Engineer: The target is a bacterial DUF5615 domain-containing protein: MFNHKIPALYLNENIPIRLVHILSLDGIEAVHTVEAGNRGVTDQFQLEYAVDRGCILVTHNRRDFRQLHAEWMQEGRSHYGILVMSHDEPENLAERIRRFFKDIYPTLTPPFCESPPA

The starting antibody Fv, numbered sequentially along each chain, is: VH: QVQLVQSGAEVKETGESLNISCKVSGNYAILSWISWVRQMPGNGLEWMGRIFILYSETNYRPSFQGHVTISADKSTSTAYLQWRSLKASDTAMYYCAREMFDPFIPTEFIDSLDIWGQGTMVTVSS VL: EIVMTQSPLTLPVTPGAPASISCRSSQSFLDSDGSIDPDWYLQKPGQSPQLLIYLTKFRESGVPDRFSGSGSGTDFTLKISRVEAEDVGVYYCMQDLEYHDFGQGTRLEIK

In silico complex, binder last:
């Protein structure tokens, strides 16, 4: 368990769905795109969905989400965070996510868990 | 504000070792990926490799792997570029550069080089 | 490794005139990420490189809006709508997929 509250994760559709279960064993709440019924929708919708639920979005799609993030910043919009990860086995993804929340997340200012500006 | 400050110019002879440094200051310094870029006299820019300071995790361009060593000290937020035995062809300007970092979209992928050090001129005489 | 080919290699420009620099990649990466999204850098005489444009079209903070980037697939362009004396230097495109692969550079000169 972590020394601080961690936000729930919204896993984009190319993230292995088995990761949801593995993360739950570490006390990390996650919802997959398929479980939310959001397969095949736009990246814009996916990020909005994550914001509505106070989630960090997790994706393998670096290019599209870097562009979307840059567009949101120009528009003065905010979100709870986007974690861009390379492909890996679900067990390794879970360990990399645990390491992120242990070592990196606590140093970020402001923390991802704060509400974004309206 | 983020700054990269490099060690001073070096004049060396072939066969000598060398260690040049790049100190990162400012927000999120230990979360920096630091790249090293070589510019030989009269030539363009060549990316050599990068290091993530927190974990000392490295990626090298294959042509530079084994020829230089990239390392870091997270306690001082400093990256290093090291030669065991310098060659005359190592004469160049060496830049460090930080990969773009945004706390709301952290990434493990290679990224744009948004902050550059002032450069370290290395001259190797035979 | 991707080869980034710039043209022209030297670009003399009358002050106030527009300028255009081309960058072509040896291949297009359409895997999980889609196409290449190169950066553009300027190295002014005696200075370190500085980022101008990232993700093909986004200006870095502090870069004047006379600089713009465009392109898709394998063909990308940096445009300067009205060249000023401070724009003199060498321009590099760079791709950042697997490695940082710089173009050979375009030297912009005032004639």
């Amino acid at each position: 368990m972590f020394n601080h509250k961690i936000p729930a994760l919204y896993l984009n559709e190319n993230i292995p769905i088995r990761l949801v279960h593995i993360l739950s064993l570490d006390g990390i709440e996650a919802v997959h795109t398929v479980e939310a019924g959001n397969r095949g929708v736009t990246d814009q919708f996916q990020l909005e969905y994550a914001v509505d639920r106070g989630c960090i979005l997790v994706t393998h799609n670096r290019r599209d989400f870097r562009q979307l993030h840059a567009e949101w910043m120009q528009e003065g919009r905010s979100h709870y965070g986007i974690l861009v990860m390379s492909h890996d086995e679900p067990e390794n993804l879970a360990e990399r996510i645990r390491r992120f929340f242990k070592d990196i997340y606590p140093t970020l200012t402001p923390p991802f868990c704060e509400s974004p500006p309206a | 504000q983020v700054q990269l400050v490099q060690s001073g110019a070096e004049v060396k002879e072939t066969g000598e070792s060398l260690n040049i440094s790049c100190k990162v200051s400012g927000n999120y310094a230990i979360l920096s990926w630091i790249s090293w870029v070589r510019q030989m006299p009269g030539n363009g820019l060549e990316w050599m490799g990068r290091i993530f300071i927190l974990y000392s995790e490295t990626n090298y361009r294959p042509s530079f792997q084994g020829h230089v060593t990239i390392s870091a000290d997270k306690s001082t937020s400093t990256a290093y570029l090291q030669w065991r035995s310098l060659k005359a062809s190592d004469t160049a300007m060496y830049y460090c550069a930080r990969e773009m970092f945004d706390p709301f979209i952290p990434t493990e992928f290679i990224d744009s080089l948004d902050i550059w050090g002032q450069g370290t001129m290395v001259t190797v005489s035979s | 490794e991707i080869v980034m080919t710039q043209s022209p290699l030297t670009l003399p420009v009358t002050p106030g005139a527009p300028a255009s620099i081309s960058c072509r990649s040896s291949q297009s990466f359409l895997d999980s990420d889609g196409s290449i999204d190169p950066d553009w850098y300027l190295q002014k005489p005696g200075q370190s490189p500085q980022l101008l444009i990232y993700l093909t079209k986004f200006r870095e903070s502090g870069v004047p809006d006379r600089f713009s980037g465009s392109g898709s697939g394998t063909d990308f362009t940096l445009k300067i709508s009205r060249v000023e004396a401070e724009d003199v230097g060498v321009y590099y495109c760079m791709q950042d997929l697997e490695y940082h692969d710089f173009g050979q550079g375009t030297r912009l000169e005032i004639k």

Analyst: Every structure and outcome here is a computed prediction, not a measurement.

Engineer: What does light-chain L55R do?

Analyst: It is expected to make little difference. This CDR-L2 leucine rests against target Arg66 and Gln67. Arginine keeps only Arg66, bringing like charges together, and heavy-chain Pro106 loses its backbone hydrogen bond to target Val84. The contacts don't explain why that is tolerated. The parent stays.

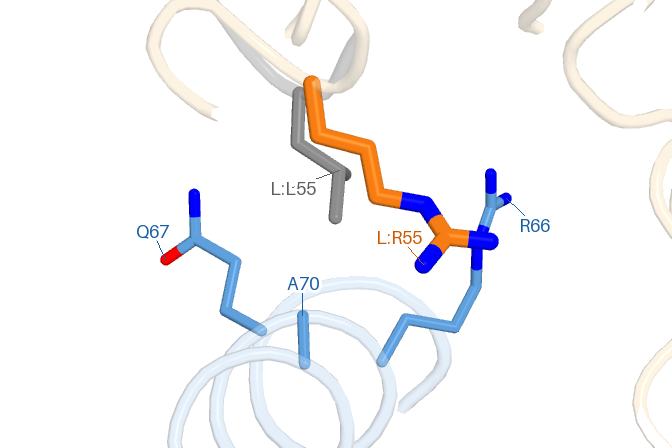
Light-chain L55R beside target Arg66, Gln67 and Ala70, with the old side chain gray, the new orange and target residues blue. The close-ups each come from a single predicted structure, whose polar contacts are dashed; the text counts only contacts that most of the models share.

Engineer: And light-chain S32Y?

Analyst: No real change is expected. The CDR-L1 serine only grazes target His87. Tyrosine settles against it, but the added contact seems to be worth little, so serine remains.

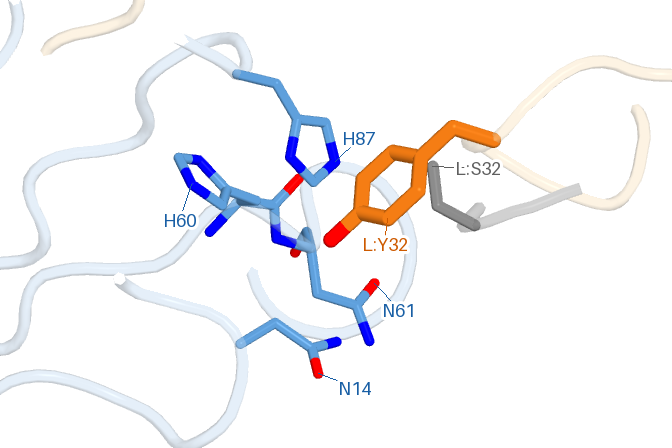
Light-chain S32Y with target Asn14, His60, Asn61 and His87.

Engineer: What about heavy-chain E108D, in CDR-H3?

Analyst: That should be neutral, and isn't kept. The shorter acid still forms a salt bridge with target Arg96. Elsewhere, heavy-chain Glu57 pairs with target Arg99, while heavy-chain Pro106 leaves target Phe112.

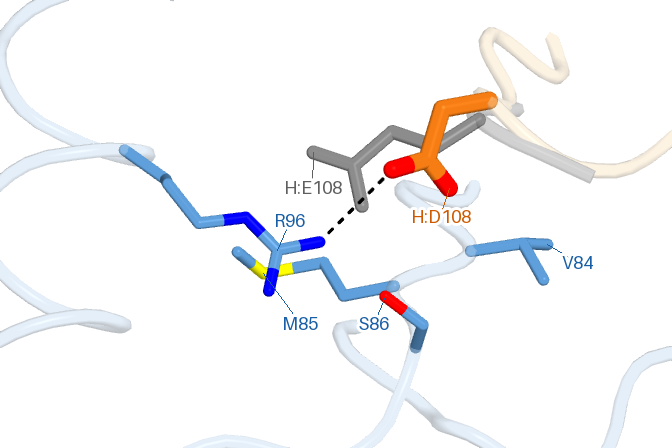
Heavy-chain E108D with target Val84, Met85, Ser86 and Arg96.

Engineer: How does light-chain D33P fare?

Analyst: It is expected neither to help nor to hurt. The CDR-L1 aspartate lies against target Arg63, whereas proline makes no lasting contact. The parent is unchanged.

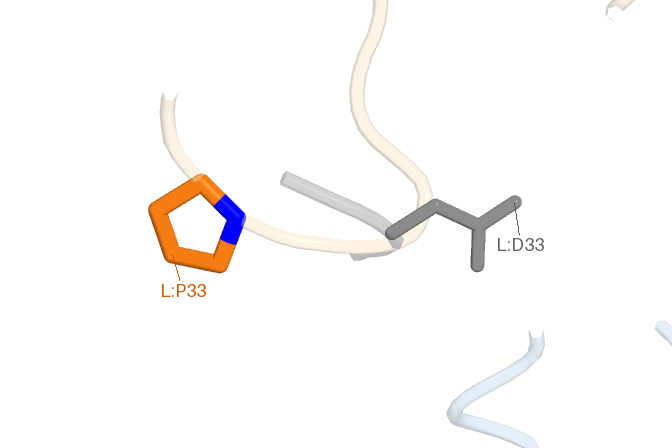
Light-chain D33P, with the old binder laid onto the new pose and no target residue close enough to draw.

Engineer: And light-chain D33F?

Analyst: The prediction is level, so aspartate stays. Phenylalanine gives up target Arg63 and just brushes Arg62, and heavy-chain Pro106 loses target Phe112. Together, these replacements suggest that the aspartate's contact is dispensable.

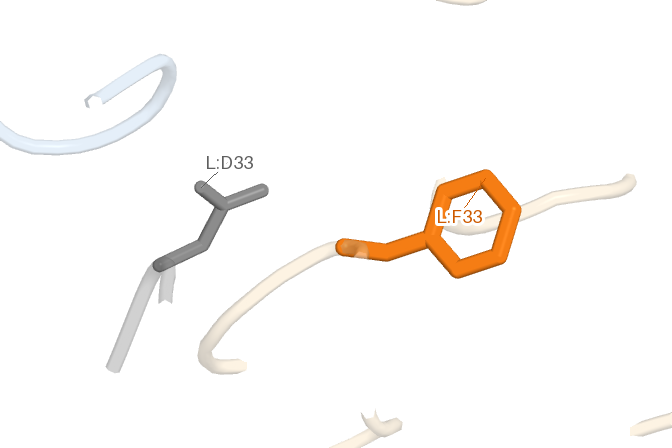
Light-chain D33F, with the old binder overlaid on the new pose and no target residue within drawing range.

Engineer: What happens with heavy-chain F109L?

Analyst: Little effect is expected, and it isn't adopted. The CDR-H3 ring covers target Arg62, Val84, Met85 and Ser86; leucine reaches all but Met85, so aromaticity seems unnecessary. Heavy-chain Glu57 and Asp111 gain salt bridges to target Arg99 and Arg62 respectively, while heavy-chain Ile105 loses target Arg66.

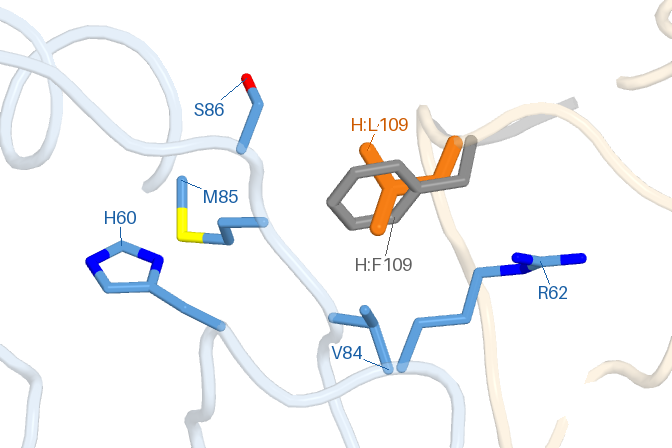
Heavy-chain F109L with target His60, Arg62, Val84, Met85 and Ser86.

Engineer: What about heavy-chain W33T and L54Y together?

Analyst: The pair is expected to help, and this design becomes the parent. Neither tryptophan nor threonine at CDR-H1 position 33 holds a target contact. In CDR-H2, leucine only skims target Asp103 and Ile104, whereas tyrosine packs against both and hydrogen-bonds to the Asp103 backbone. Heavy-chain Leu31 also gains target Thr107 and Leu108, and heavy-chain Phe52 gains Ile104, though heavy-chain Pro106 loses Phe112. A ring with a polar tip plausibly suits this partly polar helix, but neither mutation appears alone, so the credit can't be divided.

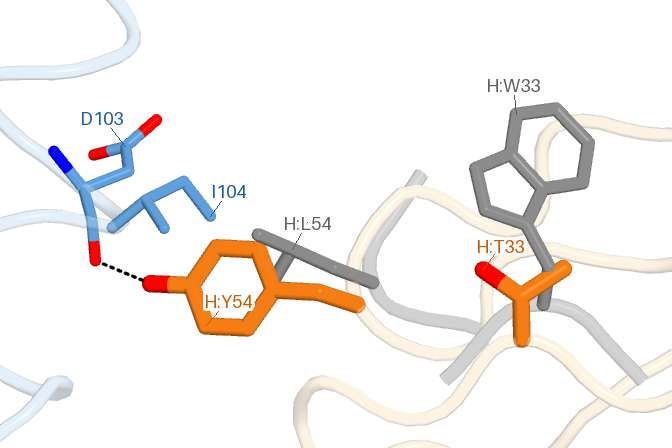
Heavy-chain L54Y and W33T with target Asp103 and Ile104.

Engineer: And heavy-chain Y54D with D102G?

Analyst: These are expected to hurt badly, so the parent stands. In the parent, Tyr54 engages target Asp103 and Ile104, while CDR-H3 Asp102 touches and hydrogen-bonds to target His69. The variant has no reliable predicted placement, so its contacts are unknown. An acid near target Asp103 could be repelled, and glycine could loosen the loop while removing a hydrogen bond. Either or both may be responsible.

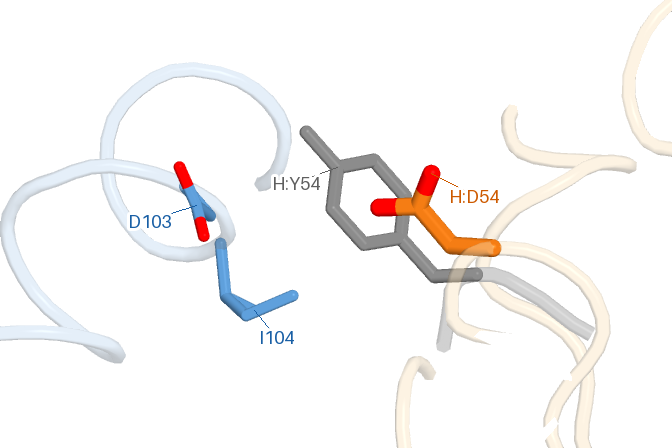
Heavy-chain Y54D with target Asp103 and Ile104, the variant laid onto the earlier design's pose.

Engineer: Does heavy-chain D111E change anything?

Analyst: Hardly anything, by prediction. The CDR-H3 aspartate pairs with target Arg66. The longer glutamate keeps that salt bridge, leans on Arg66 and bridges to Arg62 too. Either acid apparently suits this basic patch, and aspartate is retained.

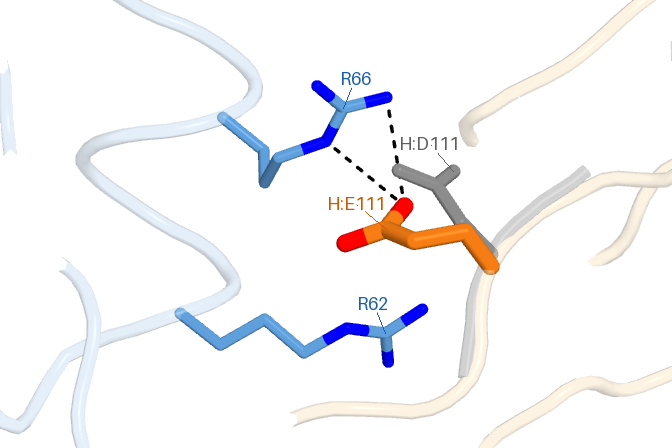
Heavy-chain D111E with target Arg62 and Arg66.

Engineer: How about heavy-chain I105L?

Analyst: This one is expected to help, and is carried forward. The CDR-H3 isoleucine touches target His69, Ile82 and Val84; leucine trades Val84 for Arg66. Heavy-chain Tyr28, Phe104 and Pro106 gain target Thr107, Gly81 and Leu83 respectively, while light-chain Ser35 loses Arg63. Moving the side-chain branch away from the backbone may let the loop sit better between the target's helix and strand.

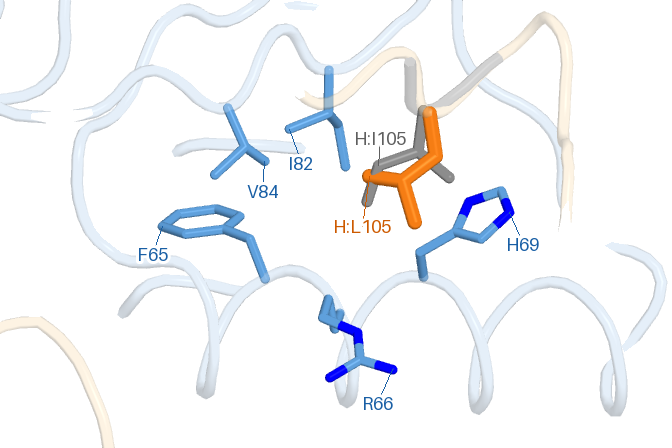
Heavy-chain I105L with target Phe65, Arg66, His69, Ile82 and Val84.

Engineer: And light-chain L97V, in CDR-L3?

Analyst: The outlook is unchanged, so leucine stays. Both side chains only graze target Arg62, leaving little to gain or lose by shortening.

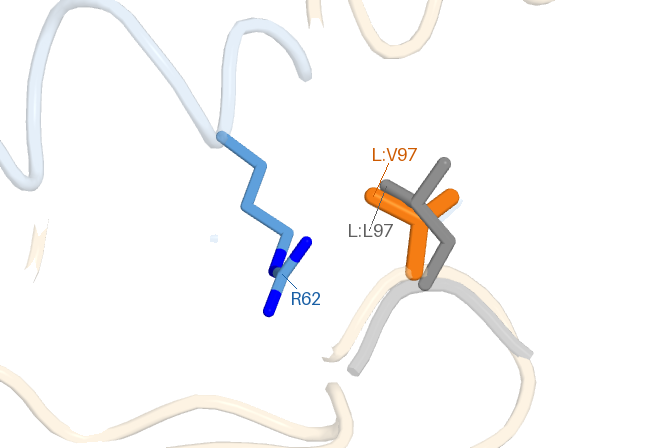
Light-chain L97V with target Arg62.

Engineer: What does heavy-chain F104M do?

Analyst: It is expected to match the parent, which we keep. The CDR-H3 phenylalanine rests on target Gly81, while methionine lies against Ser78 and His79, and light-chain Ser35 regains target Arg63. The backbone hydrogen bond to target Ile82 persists, and may matter more than the ring.

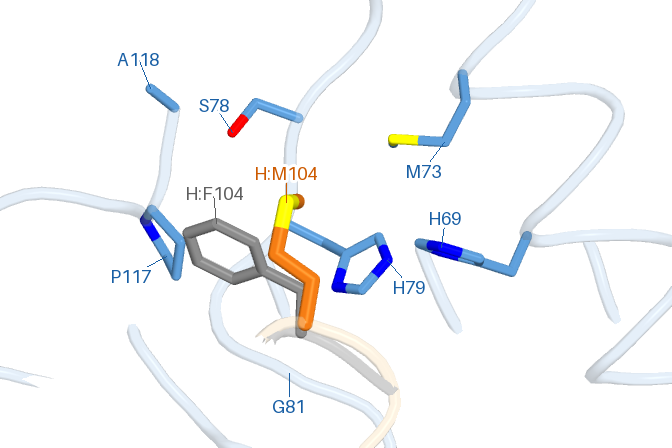
Heavy-chain F104M with target His69, Met73, Ser78, His79, Gly81, Pro117 and Ala118.

Engineer: And heavy-chain P106I?

Analyst: It is expected to help, giving a new parent. The CDR-H3 proline contacts target Leu83 and Phe100, with a backbone hydrogen bond to Val84. Isoleucine keeps these, reaches Leu108 and Phe112, and adds a backbone hydrogen bond to Ile82, although heavy-chain Phe101 loses target Leu108. Unlike proline, isoleucine has a backbone NH to donate, so it probably pairs better with the target strand while filling the hydrophobic pocket.

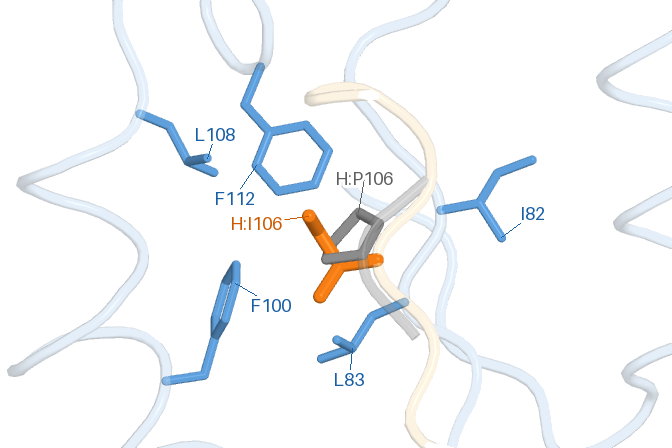
Heavy-chain P106I with target Ile82, Leu83, Phe100, Leu108 and Phe112.

Engineer: What about heavy-chain F104L?

Analyst: No appreciable shift is expected, so phenylalanine remains. In this parent it touches target His79, Gly81 and Pro111; leucine touches His79 and Phe112. As with methionine, the backbone bond to target Ile82 survives, suggesting that various hydrophobic side chains fit.

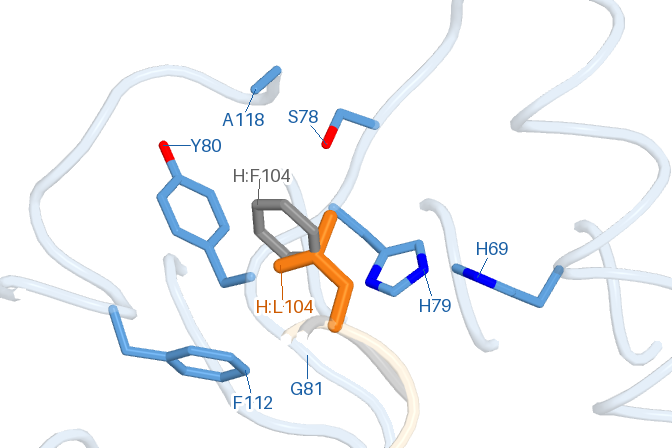
Heavy-chain F104L with target His69, Ser78, His79, Tyr80, Gly81, Phe112 and Ala118.

Engineer: And heavy-chain Y55F?

Analyst: It should be about even, and isn't taken up. Both CDR-H2 rings pack against target Arg99, Asp103 and Ile104. Removing the hydroxyl loses the hydrogen bond to Asp103, which apparently contributes little.

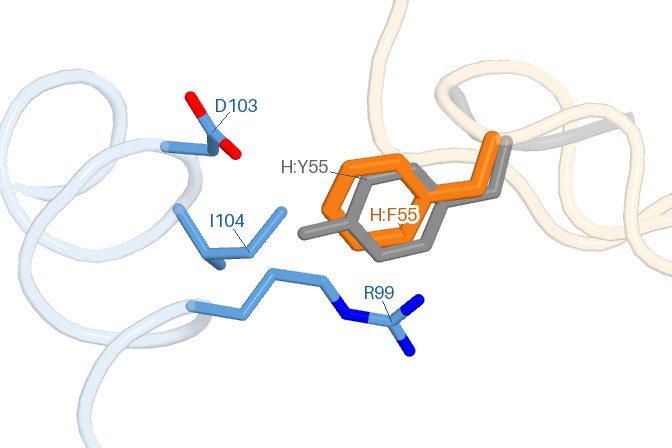
Heavy-chain Y55F with target Arg99, Asp103 and Ile104.

Engineer: How does light-chain S32V fare?

Analyst: It is expected to leave things much as they are, so serine stays. Here serine just brushes target Asn61, and valine has no persistent contact, while heavy-chain Phe101 regains target Leu108. Given the tyrosine result too, this position looks peripheral.

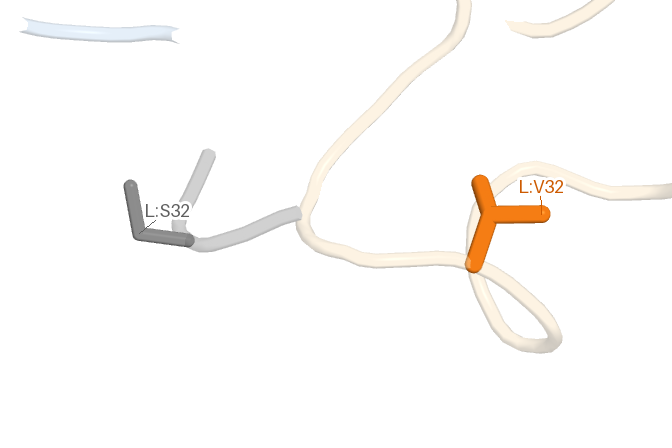
Light-chain S32V, with the old binder laid onto the new pose and no target residue near enough to draw.

Engineer: Which design is best overall?

Analyst: The one with heavy-chain W33T, L54Y, I105L and P106I. It is predicted to be far better than the start, with a confidently modelled interface. Its sequence is: VH: QVQLVQSGAEVKETGESLNISCKVSGNYAILSTISWVRQMPGNGLEWMGRIFIYYSETNYRPSFQGHVTISADKSTSTAYLQWRSLKASDTAMYYCAREMFDPFLITEFIDSLDIWGQGTMVTVSS VL: EIVMTQSPLTLPVTPGAPASISCRSSQSFLDSDGSIDPDWYLQKPGQSPQLLIYLTKFRESGVPDRFSGSGSGTDFTLKISRVEAEDVGVYYCMQDLEYHDFGQGTRLEIK

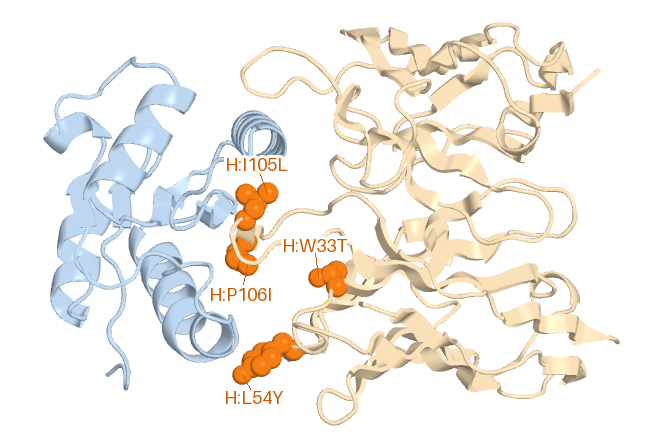
The whole final complex, with the target pale blue, the binder pale orange and side chains that differ from the start as orange spheres.

Engineer: What does this target want from a binder?

Analyst: The predictions favor a CDR-H3 whose backbone pairs with target Ile82 and Val84. Heavy-chain 105 prefers leucine to isoleucine, and 106 prefers isoleucine to proline, offering a backbone NH and hydrophobic bulk for target Leu83, Phe100, Leu108 and Phe112. Heavy-chain 104 and 109 accept aromatic or aliphatic side chains.

Against target Asp103 and Ile104, the favored design has heavy-chain Tyr54, introduced together with Thr33, beside either ring at 55. Acids meet the target's arginines: heavy-chain 108 at Arg96 and 111 at Arg66, where either length works, and light-chain Asp96 at Arg62 and Arg66 and Asp37 at Arg63, neither of which was varied.

The mutations at light-chain 32, 33, 55 and 97 offer no predicted gain. The combination to avoid is aspartate at heavy-chain 54 with glycine at 102.